Side-chain preferences of an antibody Fv against nucleoid-associated protein WIGBR5260

The site considered on WIGBR5260, a nucleoid-associated protein of Wigglesworthia glossinidia brevipalpis, is a largely helical surface where carboxylates lie beside exposed hydrophobic side chains. A binder must cover the nonpolar atoms while compensating the neighbouring charges for the water it displaces.

Target sequence: MNKLMKQAQKIQEKMKLIQEEISKLEAIGESGAGLVKIKLNGSRYCNYVKIDNSLLKDKEMLEDLIVAAFNDAIRRISEIQQEKIASVSSSIQIPEGFKMPF

Starting Fv: VH: QVQLVQSGAEVKKPGASVKVSCKASGYTIAEYKTNWMRQAPGQGLEWMGWIRPNRGKITYADKFQGRVTFTLDTSISTAYMELSRLRSDDTAVYYCARGGKFGSIDYALAIWGQGTLVTVSS VL: DVVMTQSPLSLPVTLGQPASISCRSSQSLQFKPGINLLHWYLQKPGQSPQLLIYEASNRASGVPDRFSGSGSGTDFTLKISRVEAEDVGVYYCMQTFGGRYTFGQGTKLEIK

Predicted complex (target, then binder):
Amino acid sequence: MNKLMKQAQKIQEKMKLIQEEISKLEAIGESGAGLVKIKLNGSRYCNYVKIDNSLLKDKEMLEDLIVAAFNDAIRRISEIQQEKIASVSSSIQIPEGFKMPF
Amino acid sequence: QVQLVQSGAEVKKPGASVKVSCKASGYTIAEYKTNWMRQAPGQGLEWMGWIRPNRGKITYADKFQGRVTFTLDTSISTAYMELSRLRSDDTAVYYCARGGKFGSIDYALAIWGQGTLVTVSS
Amino acid sequence: DVVMTQSPLSLPVTLGQPASISCRSSQSLQFKPGINLLHWYLQKPGQSPQLLIYEASNRASGVPDRFSGSGSGTDFTLKISRVEAEDVGVYYCMQTFGGRYTFGQGTKLEIK
Repeated sequence: MNKLMKQAQKIQEKMKLIQEEISKLEAIGESGAGLVKIKLNGSRYCNYVKIDNSLLKDKEMLEDLIVAAFNDAIRRISEIQQEKIASVSSSIQIPEGFKMPF
Repeated sequence: QVQLVQSGAEVKKPGASVKVSCKASGYTIAEYKTNWMRQAPGQGLEWMGWIRPNRGKITYADKFQGRVTFTLDTSISTAYMELSRLRSDDTAVYYCARGGKFGSIDYALAIWGQGTLVTVSS
Repeated sequence: DVVMTQSPLSLPVTLGQPASISCRSSQSLQFKPGINLLHWYLQKPGQSPQLLIYEASNRASGVPDRFSGSGSGTDFTLKISRVEAEDVGVYYCMQTFGGRYTFGQGTKLEIK
């Protein structure tokens, strides 16, 4: 009982720290071979957008590339978060029945 | 192998509508723009517009605005072009073509359908 | 709209001789240095158009090296170093700048 509860409590505290780390992870999505760059964090907050000046002459292409860069950033941040979770999961012995908070 | 296969020839009366299908195989239609062109007998190529996957962003050439509708059914890998209020000068071969991949600079039309003859006569 | 003007509109050529087709746009097609959104197509008799050259100077897959494209800004040229019988058809330039595409009028290449 106390050994299992102590282990569960340690896992829970570590998982909370991991969730905080995951929410702060950042990724840059790109489109048009770097003509648009968008940075998102793990909470899906957009930190900046950078647009090459050549796109200012082509509204249709600019809109397409913005969407593509956002989607690329979402994919990248998801991959980074999954890798972080997998790395942590392999280094922690999780008791049977423990539910991952994420 | 990558290809676009269009529906068969159609004969229509003035005032009617026509809907041409364009089925993609060998690639994911949702990843590319689909363009529509036409060519009247003995005439040059004319761009009608394109449809982008994901929420169906569409650009129509000004000449066809209000008469043409592009739709996309990704579940069956098929694009559609519908032209309404047909006139005799809409008699043409209609082509679909694969445009640039979504997220890249707009590029050339590398893959074309075989064409669909639409004849509008009284 | 961007207007694309081809010359000549009719091009009779002797087999084995060079051919040259001009395409001019009403505005610059230069997106960036080295990137011009101008493309060339061949429509052989009874066929769909096929891509020859993209971005002014790049040959599409399977296109023979006797075809070459050049030019920048508003003036572009398609060259065929030695015309073969299979090159017969109508040649089109097309611009994709600004998301609204336009074709040139076409150049009909025929063997004399």

All structures and outcomes here are model-based predictions, untested by experiment. Binder residues are marked HC (heavy chain) or LC (light chain), and unmarked residues belong to the target. Numbering is sequential along each chain. Each trial modifies the baseline, the best design so far.

1. LC Phe31→Asp replaces a CDR-L1 ring that rests against Leu35, Ser54, Leu55 and Met61. Swapping in aspartate is predicted to leave a much weaker binder. No reliable pose emerges, plausibly because a short, charged side chain suits this mostly nonpolar patch poorly.

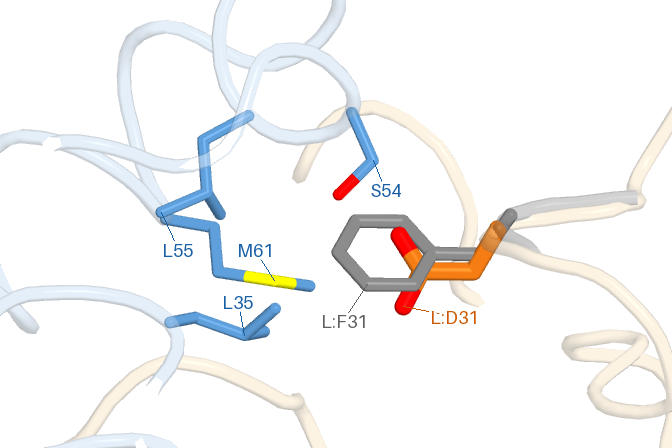
LC Phe31→Asp overlaid on the baseline pose, with the old side chain gray, the new one orange, and target Leu35, Ser54, Leu55 and Met61 blue. In every panel, a dashed line is a polar contact in that particular model; some don't hold up in repeat predictions, and the text doesn't count them.

2. LC Phe31→Asn alters the same ring, while HC Phe102→Trp enlarges a CDR-H3 residue lying on Asp64, Val67 and Ala68. Carrying both, the Fv is expected to bind far more weakly than the baseline. Its placement is uncertain, and either the polar amide or the larger indole could be responsible.

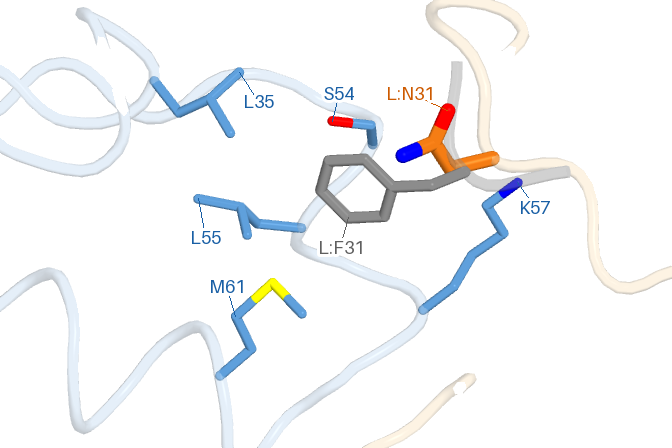
LC Phe31→Asn on the baseline pose, with Leu35, Ser54, Leu55, Lys57 and Met61.

3. HC Ile105→Glu changes a CDR-H3 contact with Leu35 and Met61. As a result, predicted affinity decreases. No dependable pose is found; burying a carboxylate against hydrophobic residues on an acidic surface is probably costly.

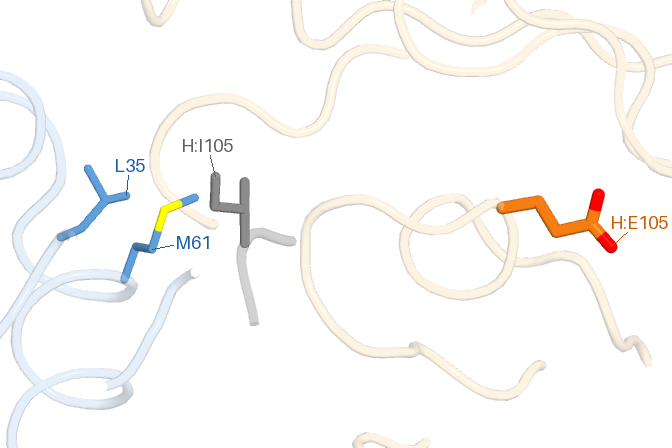
HC Ile105→Glu on the baseline pose, with Leu35 and Met61.

4. HC Ser104→Glu alters a residue grazing Gly32 and Leu65, and LC Lys32→Arg alters the salt-bridge partner of Asp52. With these installed, the Fv is predicted to be roughly equivalent, and the baseline stands. LC Arg32 keeps the bridge and meets Ser54, HC Arg52 gains a bridge to Glu60, and HC Glu104 only brushes Leu65. One mutation appears conservative and the other peripheral.

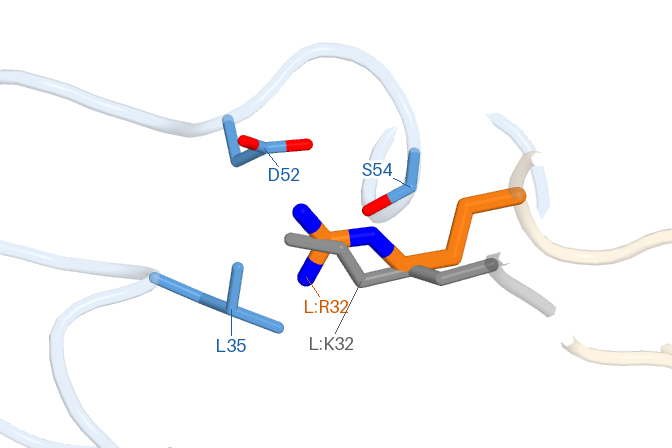
LC Lys32→Arg with Leu35, Asp52 and Ser54.

5. LC Phe31→Leu reduces the side chain on the Leu35 and Met61 patch, and LC Gly98→Thr changes a CDR-L3 residue whose backbone hydrogen-bonds to Asp58. Swapping in both is expected to weaken binding. The pose is unresolved; a β-branched residue may strain the loop, but neither mutation is isolated.

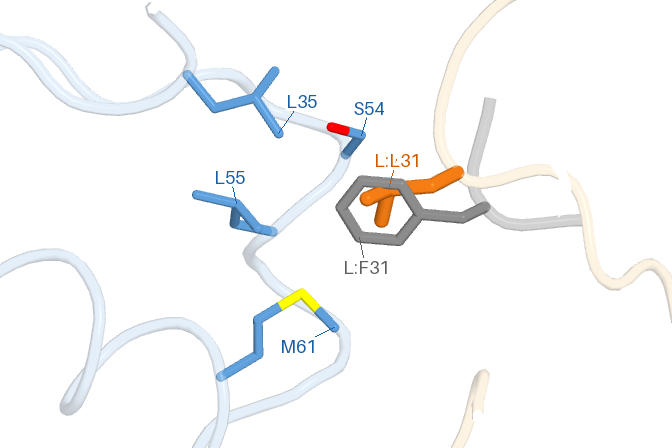
LC Phe31→Leu with Leu35, Ser54, Leu55 and Met61.

6. HC Lys33→Ser removes a CDR-H1 salt bridge to Asp64. Carrying serine, the Fv is predicted to bind more strongly and becomes the baseline. The serine makes no lasting contact, but HC Arg52 and HC Arg55 gain bridges to Glu60, the latter also bonding to its backbone. This rearrangement may outweigh the lost pair.

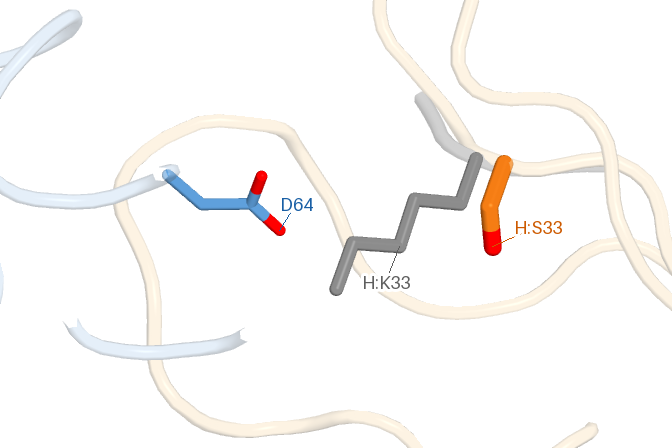
HC Lys33→Ser with Asp64.

7. HC Arg52→Tyr replaces a CDR-H2 partner of Glu60 and Asp64, while LC Thr96→Asn alters a marginal contact with Asp58. As a result, computed affinity falls sharply. No pose is trustworthy, though a bulky neutral ring may fit poorly between the carboxylates.

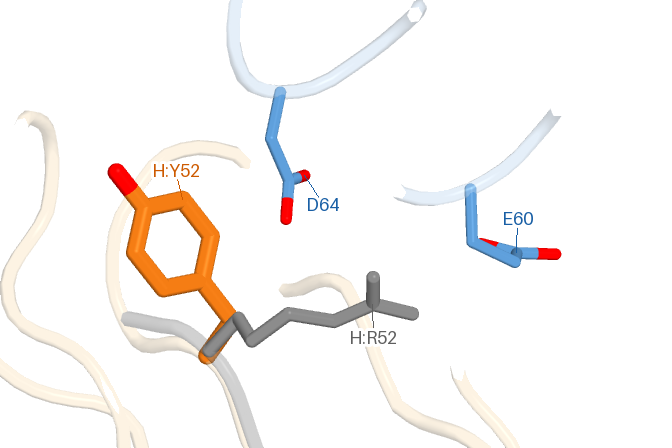
HC Arg52→Tyr on the baseline pose, with Glu60 and Asp64.

8. HC Lys57→Arg changes a residue bridging Glu60 and Glu63, and HC Phe102→Leu removes the ring over Asp64, Val67 and Ala68. With both installed, the Fv is modelled as an inferior binder. HC Arg57 adds a bridge to Asp64, but HC Leu102 touches only Asp64, and HC Arg55 loses its bonds to Glu60 and its packing against Glu63. The extra ion pair apparently cannot repay these losses.

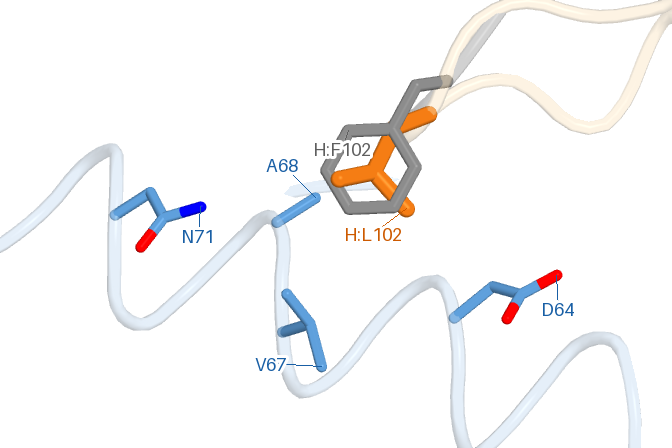
HC Phe102→Leu with Asp64, Val67, Ala68 and Asn71.

9. HC Asn54→Gln lengthens a CDR-H2 residue lacking stable contacts, and LC Gly98→Asn adds a side chain where the backbone bonds to Asp58. Swapping in both is predicted to give a stronger binder, which becomes the baseline. LC Asn98 keeps that bond, packs against Asp58 and hydrogen-bonds to the Lys59 backbone, while HC Gln54 skims Val67. Elsewhere, HC Arg52 settles against Asp64, HC Lys57 releases Glu63, and HC Arg55 loses its bond to the Glu60 backbone. The new loop contacts may explain the gain, although the mutations are not separated.

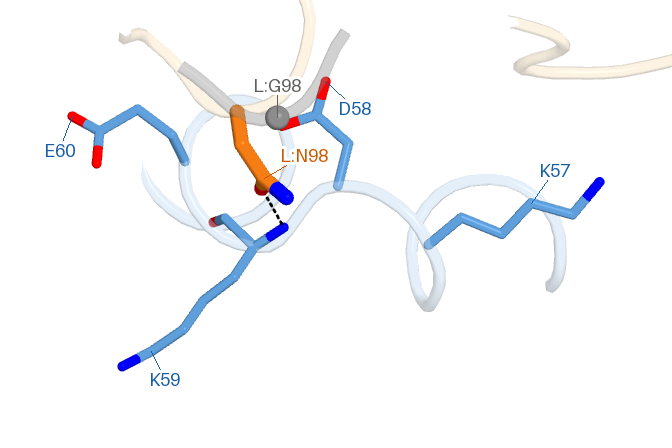
LC Gly98→Asn with Lys57, Asp58, Lys59 and Glu60.

10. HC Arg52→Tyr removes the bridges to Glu60 and Asp64, and HC Tyr107→Ser truncates a CDR-H3 residue that covers Met61 and hydrogen-bonds to Asp64. Carrying both, the Fv is expected to be a far weaker binder. It cannot be placed reliably, perhaps because two partners of Asp64 change at once.

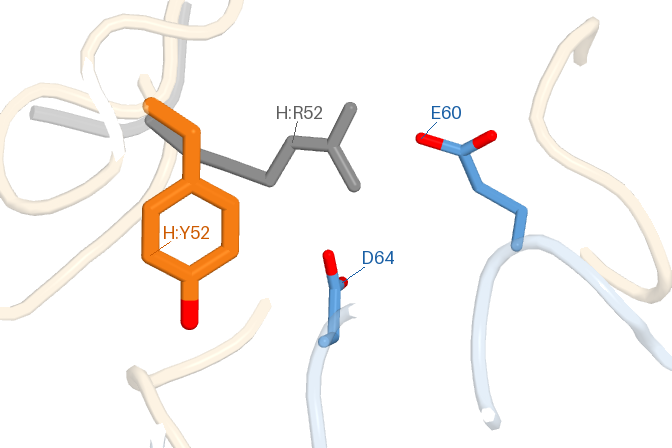
HC Arg52→Tyr on the baseline pose, beside Glu60 and Asp64.

11. HC Ser104→Ala alters a faint contact with Leu65, and LC Phe31→Arg replaces the ring against Leu35, Ser54, Leu55 and Met61. As a result, predicted affinity drops steeply. The pose is undetermined, but taken with trial 1, the result suggests that this patch disfavors charge of either sign.

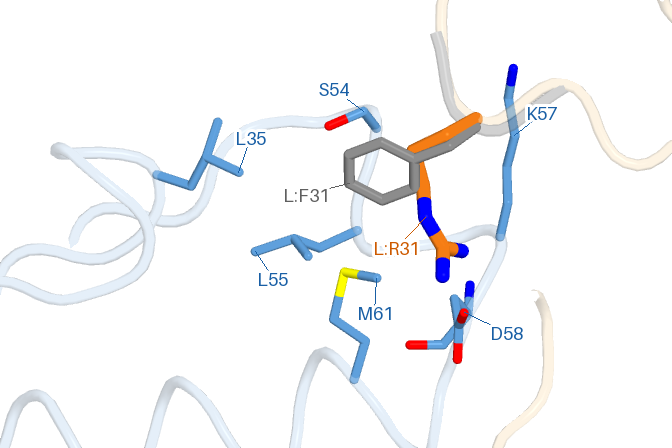
LC Phe31→Arg on the baseline pose, with Leu35, Ser54, Leu55, Lys57, Asp58 and Met61.

12. HC Ser33→Lys restores lysine at a position now out of contact, and LC Phe31→Leu changes the residue on the same patch, whose backbone also bonds to Lys57. With both installed, the Fv is predicted to be superior and becomes the baseline. HC Lys33 pairs with Glu60 and HC Lys57 regains Glu63, although HC Arg52 no longer lies against Asp64. LC Leu31 retains Ser54, Met61 and the backbone bond. Leucine thus seems adequate here, implicating the threonine or the different background in trial 5.

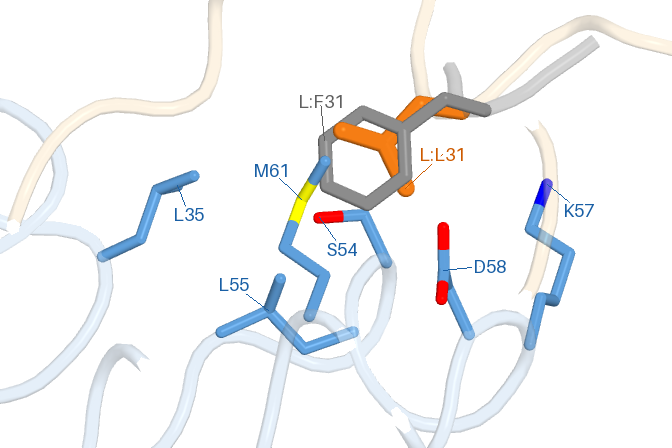
LC Phe31→Leu with Leu35, Ser54, Leu55, Lys57, Asp58 and Met61.

13. HC Ser104→Ile enlarges a residue just reaching Leu65, and LC Gly99→Leu one just reaching Asp58 and Glu60. Swapping in both is expected to leave a much weaker binder. Without a credible pose, crowding or lost glycine flexibility remains conjecture.

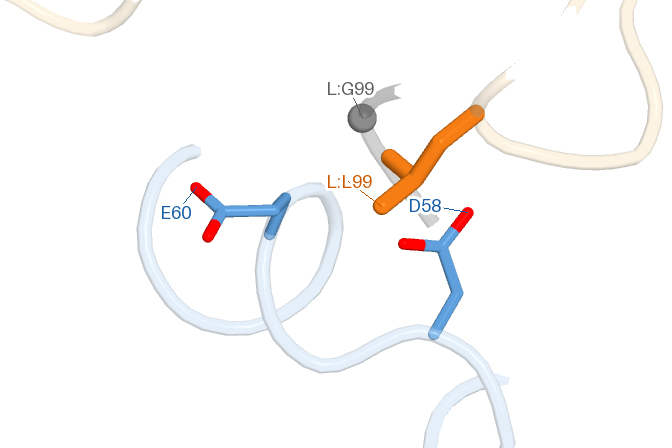
LC Gly99→Leu with Asp58 and Glu60.

14. LC Leu37→Met alters a CDR-L1 contact with Met61, and LC Phe97→Arg replaces a CDR-L3 ring lying along Lys57 and Asp58. Carrying these, the Fv is predicted to bind more weakly. LC Arg97 bonds instead to the Ser54 backbone, LC Leu31 shifts its contacts, LC Met37 scarcely reaches Met61, and HC Ile105 leaves it. Poorer burial of Met61 is a likely cost.

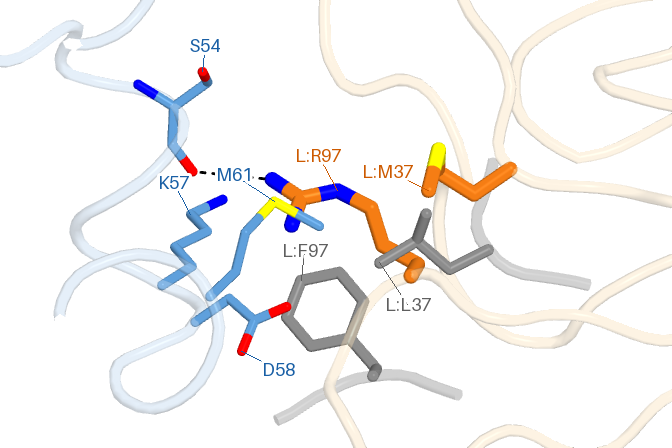
LC Phe97→Arg and LC Leu37→Met with Ser54, Lys57, Asp58 and Met61.

15. HC Lys33→Trp removes a bridge to Glu60, and LC Asn98→Lys replaces the partner of Asp58 and Lys59. As a result, modelled affinity decreases greatly. HC Trp33 lies on Asp64 and HC Arg52 picks up Glu60, while LC Lys98 keeps Asp58 but loses Lys59. Contacts from HC Arg55 to Val67, LC Leu31 to Lys57 and LC Leu37 to Met61 also disappear, suggesting a widely disturbed fit.

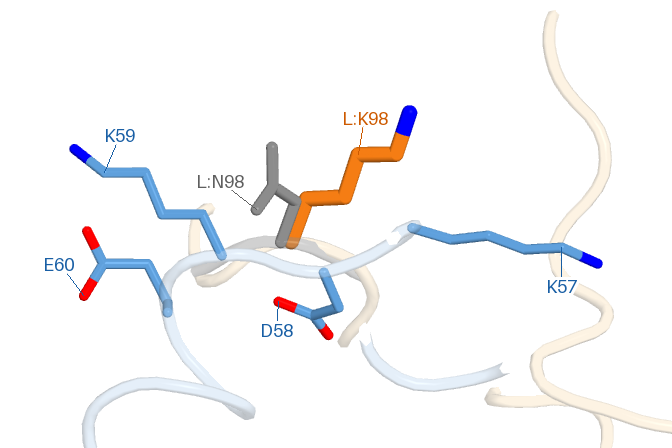
LC Asn98→Lys with Lys57, Asp58, Lys59 and Glu60.

16. HC Arg52→Asn removes a bridge to Asp64, and LC Gln30→Trp changes a CDR-L1 residue whose backbone bonds to Lys57. With both installed, the Fv is expected to prove a superior binder, and it becomes the baseline. HC Asn52 hydrogen-bonds to Asp64, which HC Lys33 now bridges, and LC Trp30 rests on Lys57. HC Ile105 gains Leu65, while HC Lys57 loses Glu63. Together the mutations may add packing while keeping Asp64 satisfied.

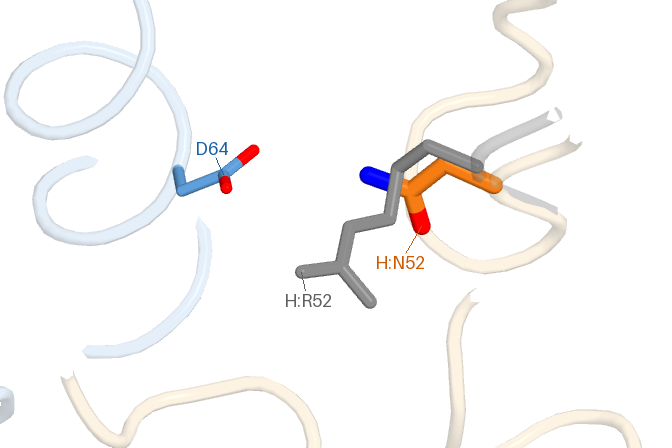
HC Arg52→Asn with Asp64.

17. LC Phe97→Val shrinks the residue along Lys57 and Asp58, and LC Asn98→Pro replaces the one bonded to Asp58 and Lys59. Swapping in both is predicted to weaken binding severely. LC Val97 only grazes Asp58, and LC Pro98 meets Glu60 and Met61 without either hydrogen bond, consistent with proline's lack of a donor. HC Ile105 also loses Met61 and Leu65, and HC Tyr107 its bond to Asp64.

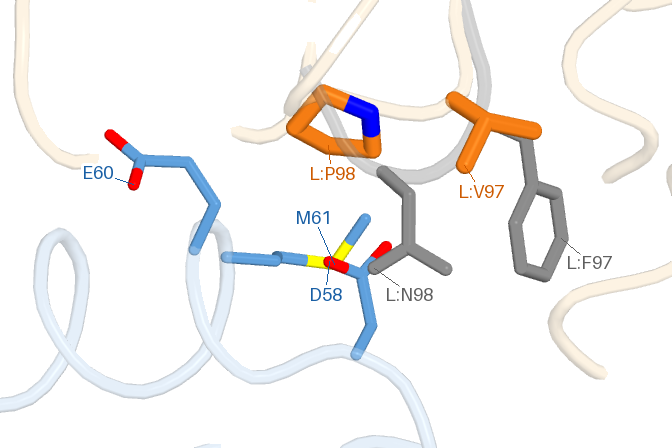
LC Asn98→Pro and LC Phe97→Val with Asp58, Glu60 and Met61, the baseline overlaid on the variant's pose.

18. HC Gly103→Leu changes a CDR-H3 residue bonded backbone to backbone with Gly32, and HC Ser104→Thr its neighbour at the edge of Leu65. Carrying both, the Fv is expected to bind far more weakly. HC Leu103 keeps the bond and reaches Ala68, while HC Thr104 stays peripheral. However, HC Phe102 loses Val67 and Ala68, and LC Trp30 loses Lys57. The added bulk probably displaces the adjacent phenyl ring.

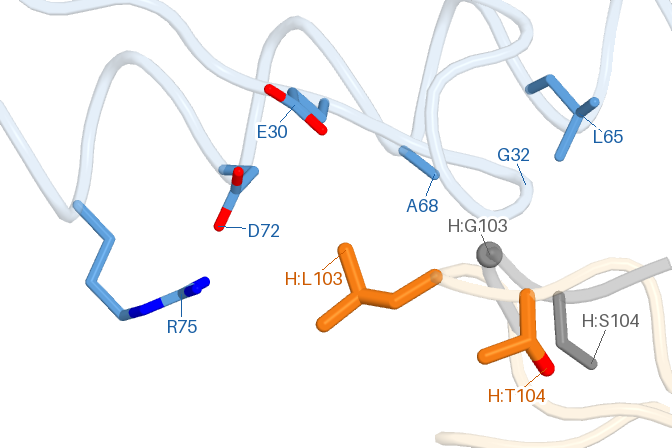
HC Gly103→Leu and HC Ser104→Thr with Glu30, Gly32, Leu65, Ala68, Asp72 and Arg75.

The best design is that of trial 16, predicted to bind far more strongly than the start. It carries HC Arg52→Asn, HC Asn54→Gln, LC Gln30→Trp, LC Phe31→Leu and LC Gly98→Asn.

Final Fv: VH: QVQLVQSGAEVKKPGASVKVSCKASGYTIAEYKTNWMRQAPGQGLEWMGWINPQRGKITYADKFQGRVTFTLDTSISTAYMELSRLRSDDTAVYYCARGGKFGSIDYALAIWGQGTLVTVSS VL: DVVMTQSPLSLPVTLGQPASISCRSSQSLWLKPGINLLHWYLQKPGQSPQLLIYEASNRASGVPDRFSGSGSGTDFTLKISRVEAEDVGVYYCMQTFNGRYTFGQGTKLEIK

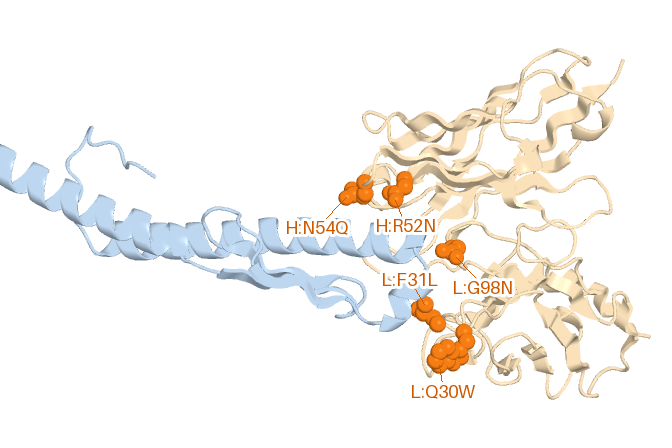
The final complex, with the target pale blue, the binder pale orange, and side chains that differ from the start as orange spheres.

The predictions favor a hydrophobic centre around Met61, formed by leucine or phenylalanine at LC 31 together with LC Leu37, HC Ile105 and HC Tyr107. Aromatic rings flank it, with HC Phe102 over Val67 and Ala68, and LC Trp30 and LC Phe97 along Lys57. The acidic Glu60, Glu63 and Asp64 are met by HC Lys33, HC Arg55 and HC Lys57, and Asp52 by LC Lys32. More positive charge is not always preferred, since the best design uses compact amides at HC 52, for Asp64, and at LC 98, for Asp58 and Lys59.

The predictions most directly disfavor carboxylates at LC 31 and HC 105. On the less certain evidence of paired mutations, they also disfavor arginine or asparagine at LC 31, tyrosine at HC 52, loss of the rings at LC 97, HC 102 and HC 107, threonine, lysine or proline at LC 98, and bulk in place of HC Gly103 or LC Gly99.